The starting design is a 66-residue helical minibinder that lays its first two helices across the strands and loops of its target, an ApaG domain-containing protein from Moritella.

Target sequence: MVSVADSFTLIIDTEYVEEVSVPAQHRYFFTYTITLTNPLSQSVNLSSIQLLLTDSDGTVSELNNPFQDNDYLISSQQDFCYSNDIITHSPLSIVQGKIELQLNASELVVITVEPFRLVTPNLLH

Starting binder: RRSRREQMELLLELLKYLTAKEIRIFIPRLFANGFARAFGGDSEDDRAEFRRRAEALIREKEREEQ

Backbone model:
Amino acid sequence: MVSVADSFTLIIDTEYVEEVSVPAQHRYFFTYTITLTNPLSQSVNLSSIQLLLTDSDGTVSELNNPFQDNDYLISSQQDFCYSNDIITHSPLSIVQGKIELQLNASELVVITVEPFRLVTPNLLH
Amino acid sequence: RRSRREQMELLLELLKYLTAKEIRIFIPRLFANGFARAFGGDSEDDRAEFRRRAEALIREKEREEQ
Repeated sequence: MVSVADSFTLIIDTEYVEEVSVPAQHRYFFTYTITLTNPLSQSVNLSSIQLLLTDSDGTVSELNNPFQDNDYLISSQQDFCYSNDIITHSPLSIVQGKIELQLNASELVVITVEPFRLVTPNLLH
Repeated sequence: RRSRREQMELLLELLKYLTAKEIRIFIPRLFANGFARAFGGDSEDDRAEFRRRAEALIREKEREEQ
């Protein structure tokens, strides 16, 4: 049995951006890209992306929700692609969260964002 | 509001998404800079328990990576 939430495909890609990072000042720049595919025969409204950053320096931060004022309509069988920057204090952090979709006035679907890491390439050398 | 113990459990679950090498980097940074910040308080007993469990997780992952 597959729940409605499980039928959505979620792909996370991350990249460390060395040229704008300043490790000597504890500033590490990453980009992430979320690709969400609507498998349903109906459109859905993407109402929130809620991400929590756990930095290895012990800070925990909520990332900005890009949809706090507006929803985004994802048509049947279409992809939604969202990218943004994260600046971390350390070369190793973890991001987790959830995506909320509104199918109709009364039906909310929550997609879990499985934890993904933000790691500089140099950390592992 | 979560207890410190619950917050430790949540972080330990989160560390399962890292490699053993990454955990070996994460834990010293957390202890040097942010244990109290991460868990809303600090005690030698909690640090010792967290370290023990993180080290156990590292060993488990190293076995799986072989």

The binder's first helix sets Leu14 against a patch around target Ile94 and Pro115. Its second helix covers target Leu92, then runs along the stretch from Ser56 to Thr59. All structures and binding effects here are computed, not measured.

The first candidate is Leu14Phe/Ile25Leu/Phe26Tyr. Leu14 sits among target Thr54, Ile94, Gln96 and Pro115, while Ile25 and Phe26 share target Leu92. The predicted effect is strongly negative, with no reliable bound arrangement. A bulky ring or an added hydroxyl may fit these patches poorly, though no single mutation can be blamed.

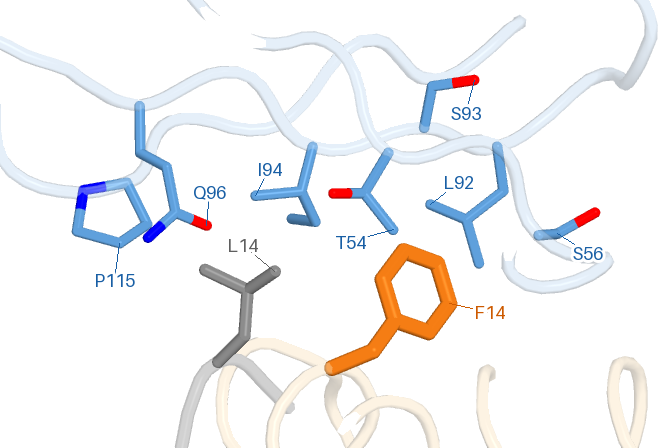
Leu14Phe near target Thr54, Ile94 and Pro115, with the old side chain gray, the new one orange and target residues blue. Only one of the repeated predictions is pictured each time, with dashes for its possible hydrogen bonds; some don't hold up in repeat predictions, and the text doesn't count them.

In Arg29Pro/Leu30Met/Ala38Ile, the original arginine rests on target Ser56 and Pro91, and the backbones of Leu30 and Ala38 hydrogen-bond to target Ser56 and Gly58, respectively. This set is predicted to impair binding severely. Its placement is uncertain, plausibly because proline disrupts the second helix.

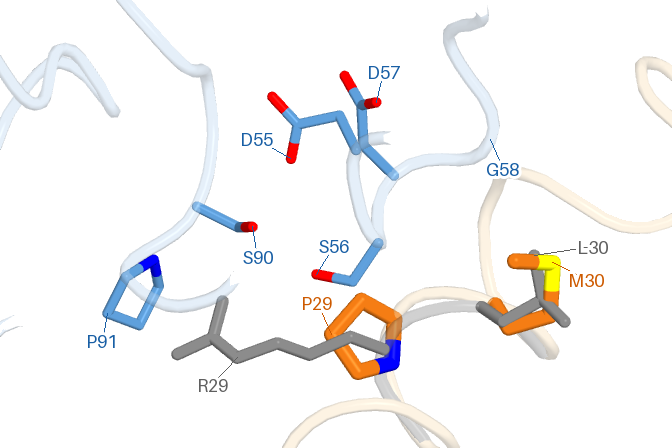
Arg29Pro/Leu30Met beside target Ser56, Asp57 and Pro91.

Arg5Asp reverses a charge on the first helix, at a position with no lasting target contact. It is predicted to diminish binding sharply and leaves no dependable pose. The contacts do not explain this.

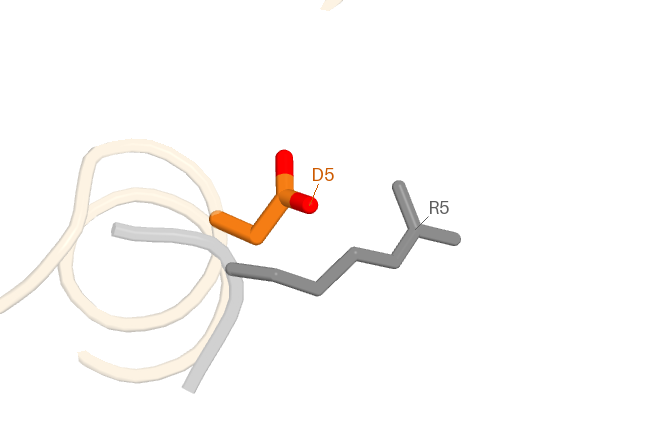
Arg5Asp, with no target residue close enough to draw.

Next comes Tyr17Lys/Arg29His/Asn33Tyr. Tyr17 lies against target Glu114 and Pro115, Arg29 meets target Ser56 and Pro91, and Asn33 grazes target Asp57. The predicted effect is very negative, and the binder cannot be placed with confidence. Losing the aromatic ring against proline may contribute.

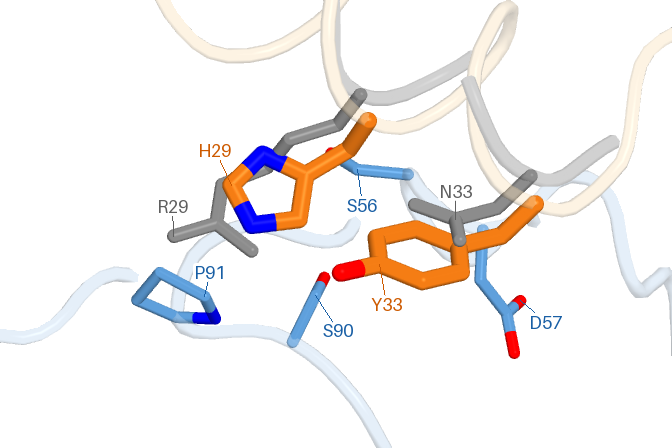
Arg29His/Asn33Tyr near target Ser56, Asp57 and Pro91.

Tyr17Asn/Phe26Tyr/Gly34Asp changes that same tyrosine, the phenylalanine on target Asp55, Ser56 and Leu92, and a glycine skimming target Asp57 and Gly58. Together they are predicted to impair binding greatly. No clear complex emerges, but lost packing and a new acid near target Asp57 are possible causes.

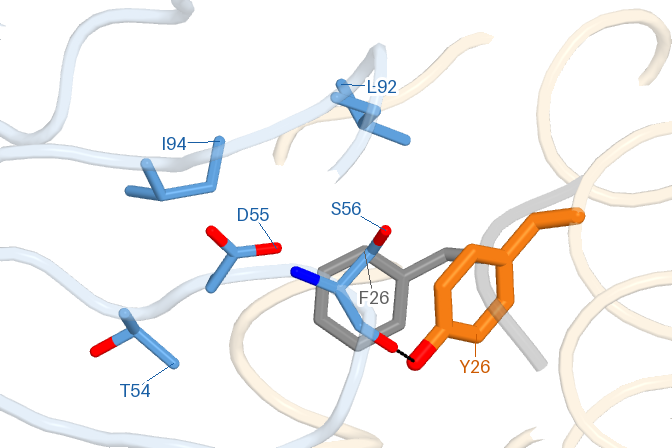
Phe26Tyr among target Asp55, Ser56, Leu92 and Ile94.

Lys21Phe/Phe26Arg/Asn33Arg replaces a lysine that hydrogen-bonds to the backbone of target Leu124, along with the residues beside target Leu92 and Asp57. A large negative effect is predicted, with no trustworthy pose. One suspect is the charged arginine facing a nonpolar leucine.

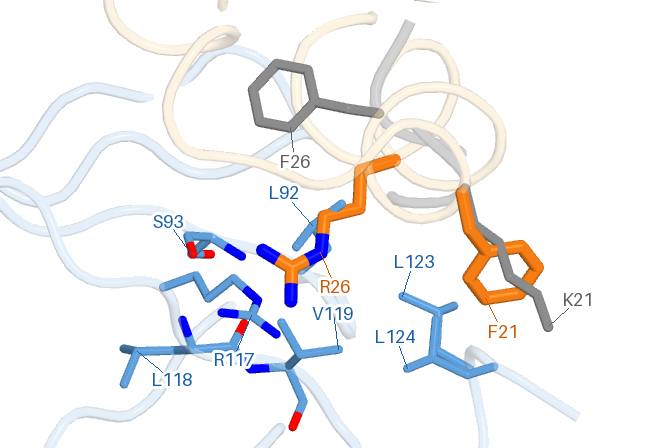
Lys21Phe/Phe26Arg laid onto the earlier pose, near target Leu92, Arg117 and Leu124.

Leu14Asp/Glu22Gln/Phe26Asn alters the hydrophobic residues on target Ile94 and Leu92, plus Glu22, which forms a salt bridge with target Arg117. It is predicted to diminish binding drastically. The new contacts are unclear, but polar side chains should cover greasy surfaces poorly, and glutamine lacks the charge for a salt bridge.

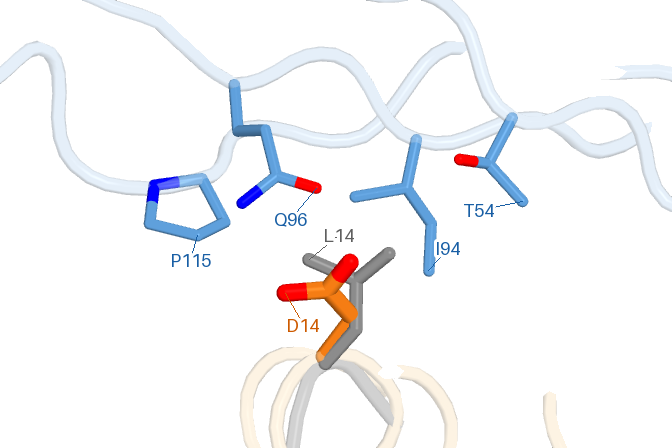
Leu14Asp overlaid on the earlier pose, beside target Thr54, Ile94, Gln96 and Pro115.

Asn33Glu acts alone on the second-helix residue that brushes target Asp57. The predicted effect is about neutral, and the starting design stays. Glu33 presses against Asp57, but the like charges may offset that closer fit. Binder Lys21 and Ala38 also lose their hydrogen bonds to the target.

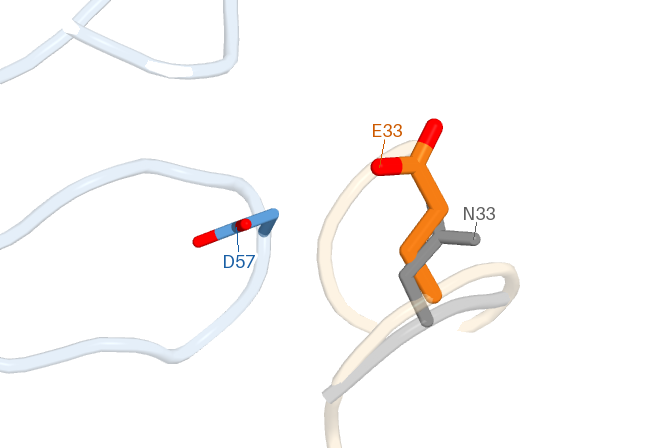
Asn33Glu next to target Asp57.

Arg37Glu swaps an arginine that holds target Asp57 through a salt bridge and a hydrogen bond to its backbone, while lying over Gly58 and Thr59. The swap is predicted to impair binding. Glu37 only just reaches target Thr59, and contacts shift elsewhere. A long, positive side chain probably suits this acidic loop better.

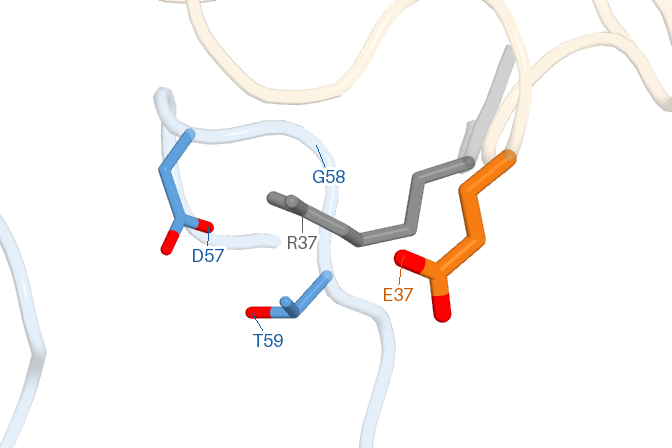
Arg37Glu by target Asp57, Gly58 and Thr59.

Arg4Val changes a first-helix residue that has no regular partner on the target. It is predicted to improve binding, making this the best design so far and the base for further mutations. Valine makes no lasting contact either, so the interface offers no explanation.

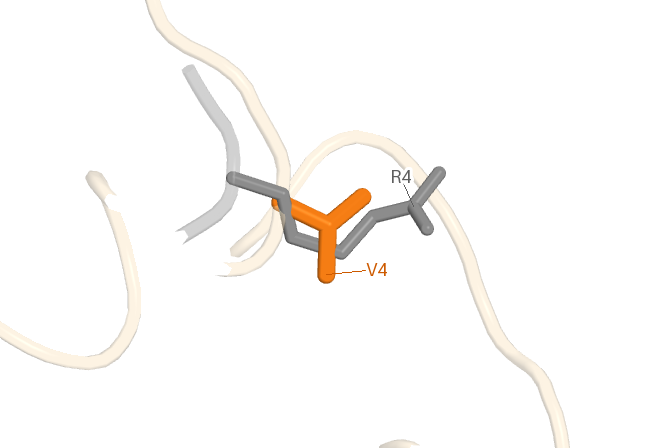
Arg4Val, with no target residue within drawing range.

Thr19Glu/Glu22Trp/Ala38Gln involves a loop threonine that grazes target Arg117, the glutamate paired with that arginine, and the alanine on target Gly58. The predicted effect is heavily negative, leaving the pose unresolved. Trading the salt bridge for a bulky ring may be part of the cost.

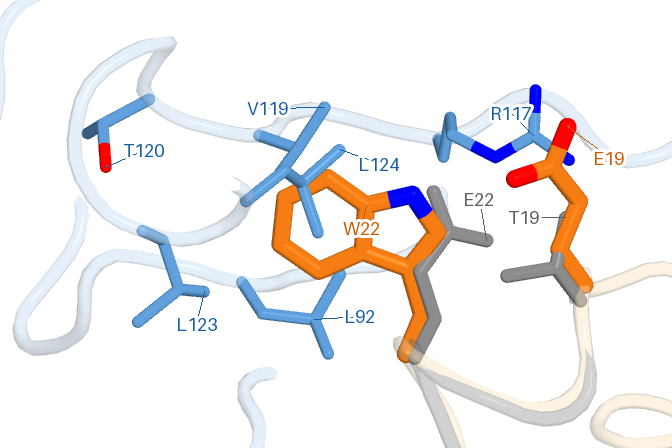
Thr19Glu/Glu22Trp superimposed on the earlier pose, near target Leu92, Arg117 and Leu124.

Asn33Glu returns, now alongside Val4, again replacing a light contact with target Asp57. Predicted binding is essentially unchanged, and the mutation is not kept. As before, closer packing on Asp57 may be canceled by repulsion between the two acids.

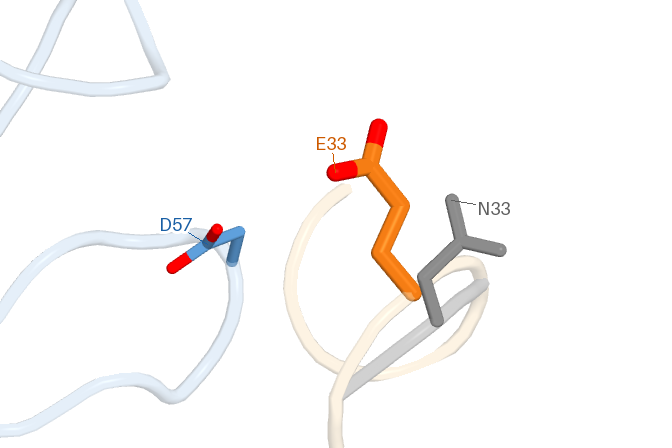
Asn33Glu and its target neighbor Asp57.

Leu14Val/Arg37Leu/Ala38Leu changes the leucine on the target's Ile94 patch and both residues over target Gly58. It is predicted to diminish binding. Val14 keeps target Ile94 and Pro115 but loses Thr54 and Gln96. Both new leucines still touch Gly58, though Leu37 cannot hydrogen-bond to target Asp57 as arginine does. Either loss could matter.

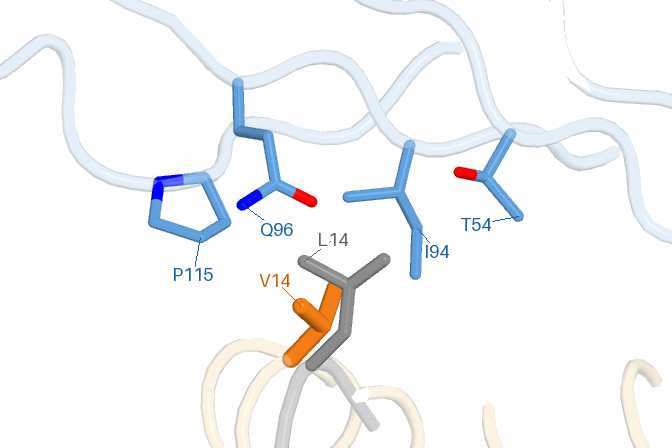
Leu14Val with target Thr54, Ile94, Gln96 and Pro115.

With Leu14Phe/Leu15Ala/Asn33Ile, the same leucine changes alongside two residues in glancing contact with target Ile94 and Asp57. The trio is predicted to impair binding badly and yields no convincing complex. Both candidates containing Phe14 fare poorly, hinting at crowding, although neither isolates it.

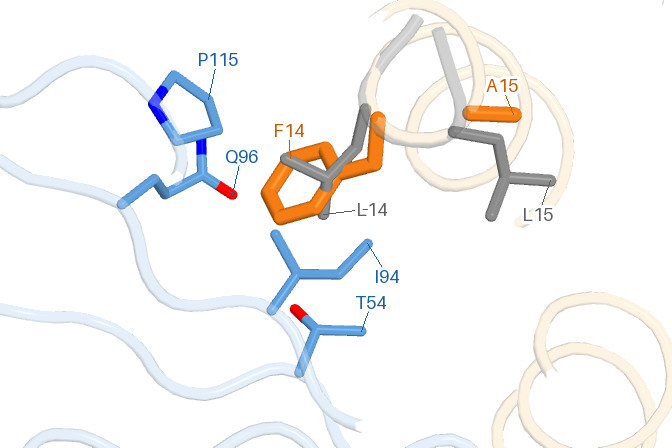
Leu14Phe/Leu15Ala placed on the earlier pose, by target Thr54, Ile94 and Pro115.

Ile25Trp enlarges a second-helix residue that leans on target Leu92 and Leu123. The predicted effect is negligible, so isoleucine stays. Tryptophan additionally reaches target Ser56, Pro91 and Leu124, but binder Lys21, Phe26 and Arg29 give up contacts, which may cancel the gain.

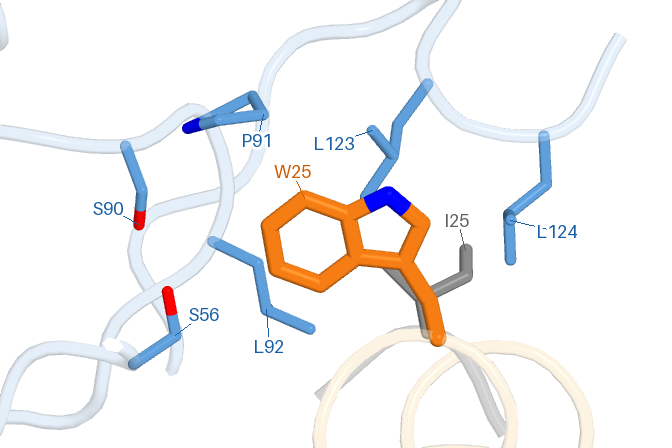
Ile25Trp among target Ser56, Pro91, Leu92, Leu123 and Leu124.

Arg1Ser/Arg5Asp/Arg29Ile replaces two arginines without stable target contacts and the one on target Ser56 and Pro91. This combination is predicted to boost binding, and all three mutations carry forward. Ile29 keeps the same partners, and its nonpolar side chain may suit the proline, but the credit cannot be assigned. Arg5Asp, so damaging alone in the starting design, apparently depends on its context.

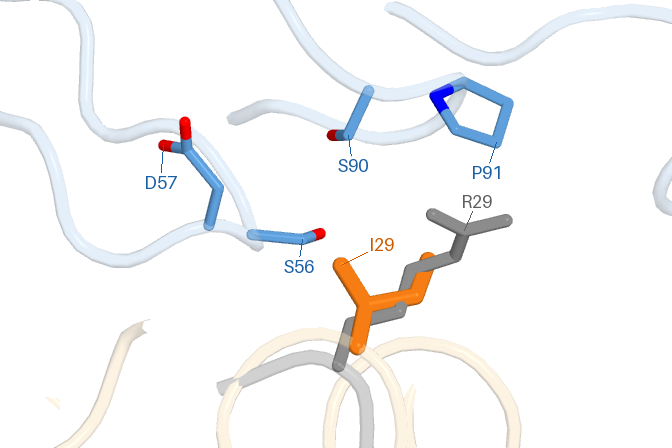
Arg29Ile beside target Ser56, Ser90 and Pro91.

Gln7Lys/Phe31Met/Lys61Gln makes one change in each helix, none at a residue that consistently touches the target. The predicted effect is positive, and the set is kept. The new residues also lack steady contacts, and binder Leu18 loses its contact with target Leu92, leaving the gain unexplained.

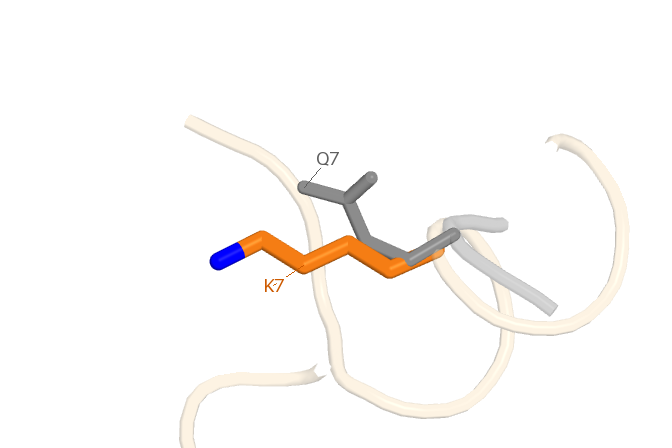
Gln7Lys, with no target residue near enough to show.

Leu11Glu/Leu14Val/Leu18Met exchanges three leucines: Leu11 skims target Thr54, Leu14 covers target Thr54, Ile94 and Pro115, and Leu18 meets Ile94 from the binder's loop. The change is predicted to diminish binding steeply, with no well-defined pose. Weakening this hydrophobic cluster while adding a charge at its edge is a likely cause.

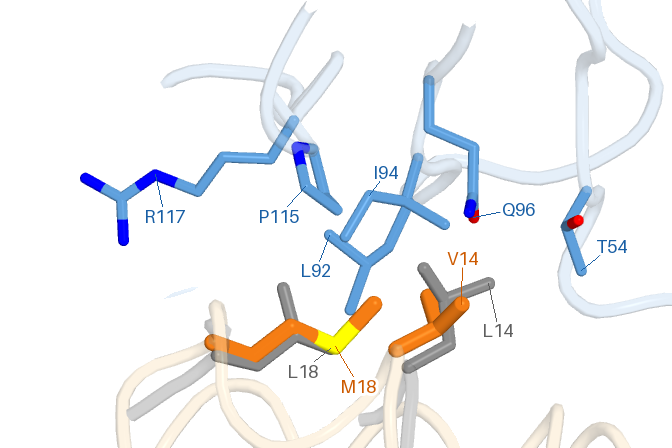
Leu14Val/Leu18Met near target Thr54, Leu92, Ile94 and Pro115.

The overall best design carries Arg1Ser/Arg4Val/Arg5Asp/Gln7Lys/Arg29Ile/Phe31Met/Lys61Gln. These mutations are predicted to improve binding greatly over the start, and the interface is modelled with confidence.

Final binder: SRSVDEKMELLLELLKYLTAKEIRIFIPILMANGFARAFGGDSEDDRAEFRRRAEALIREQEREEQ

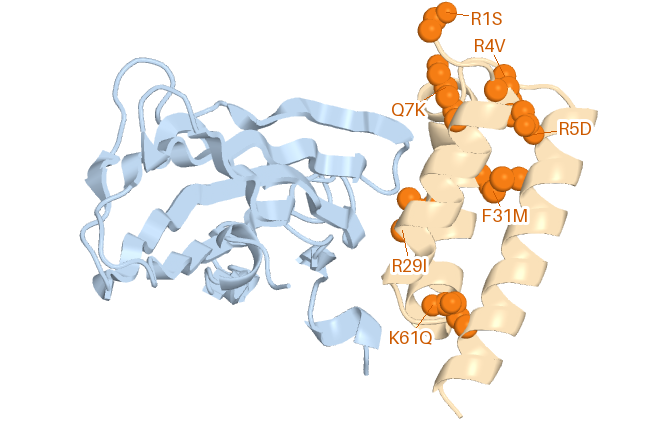
The final complex, with the target pale blue, the binder pale orange and side chains that differ from the start as orange spheres.

For this target, the predictions favor a hydrophobic center flanked by complementary charges. The binder's center has leucines at 14 and 18 on target Ile94, Tyr17 on target Pro115, and Ile25 and Phe26 around target Leu92. On the flanks, acidic Glu22 pairs with target Arg117 and basic Arg37 with target Asp57. The backbone of Leu30 hydrogen-bonds to target Ser56, and small Ala38 rests on target Gly58. Position 25 tolerates tryptophan without benefit, and position 29 accepts isoleucine.

The predictions argue against an acid at binder position 37. With less certainty, because the mutations come in groups, they also disfavor resizing Leu14, making positions 14 or 26 more polar, removing the ring at 17 or the charge at 22, and putting proline in the second helix. Of the retained mutations, only Arg29Ile steadily touches the target, so the favored approach is to preserve the interface and explore the positions outside it, checking each change in its own sequence context.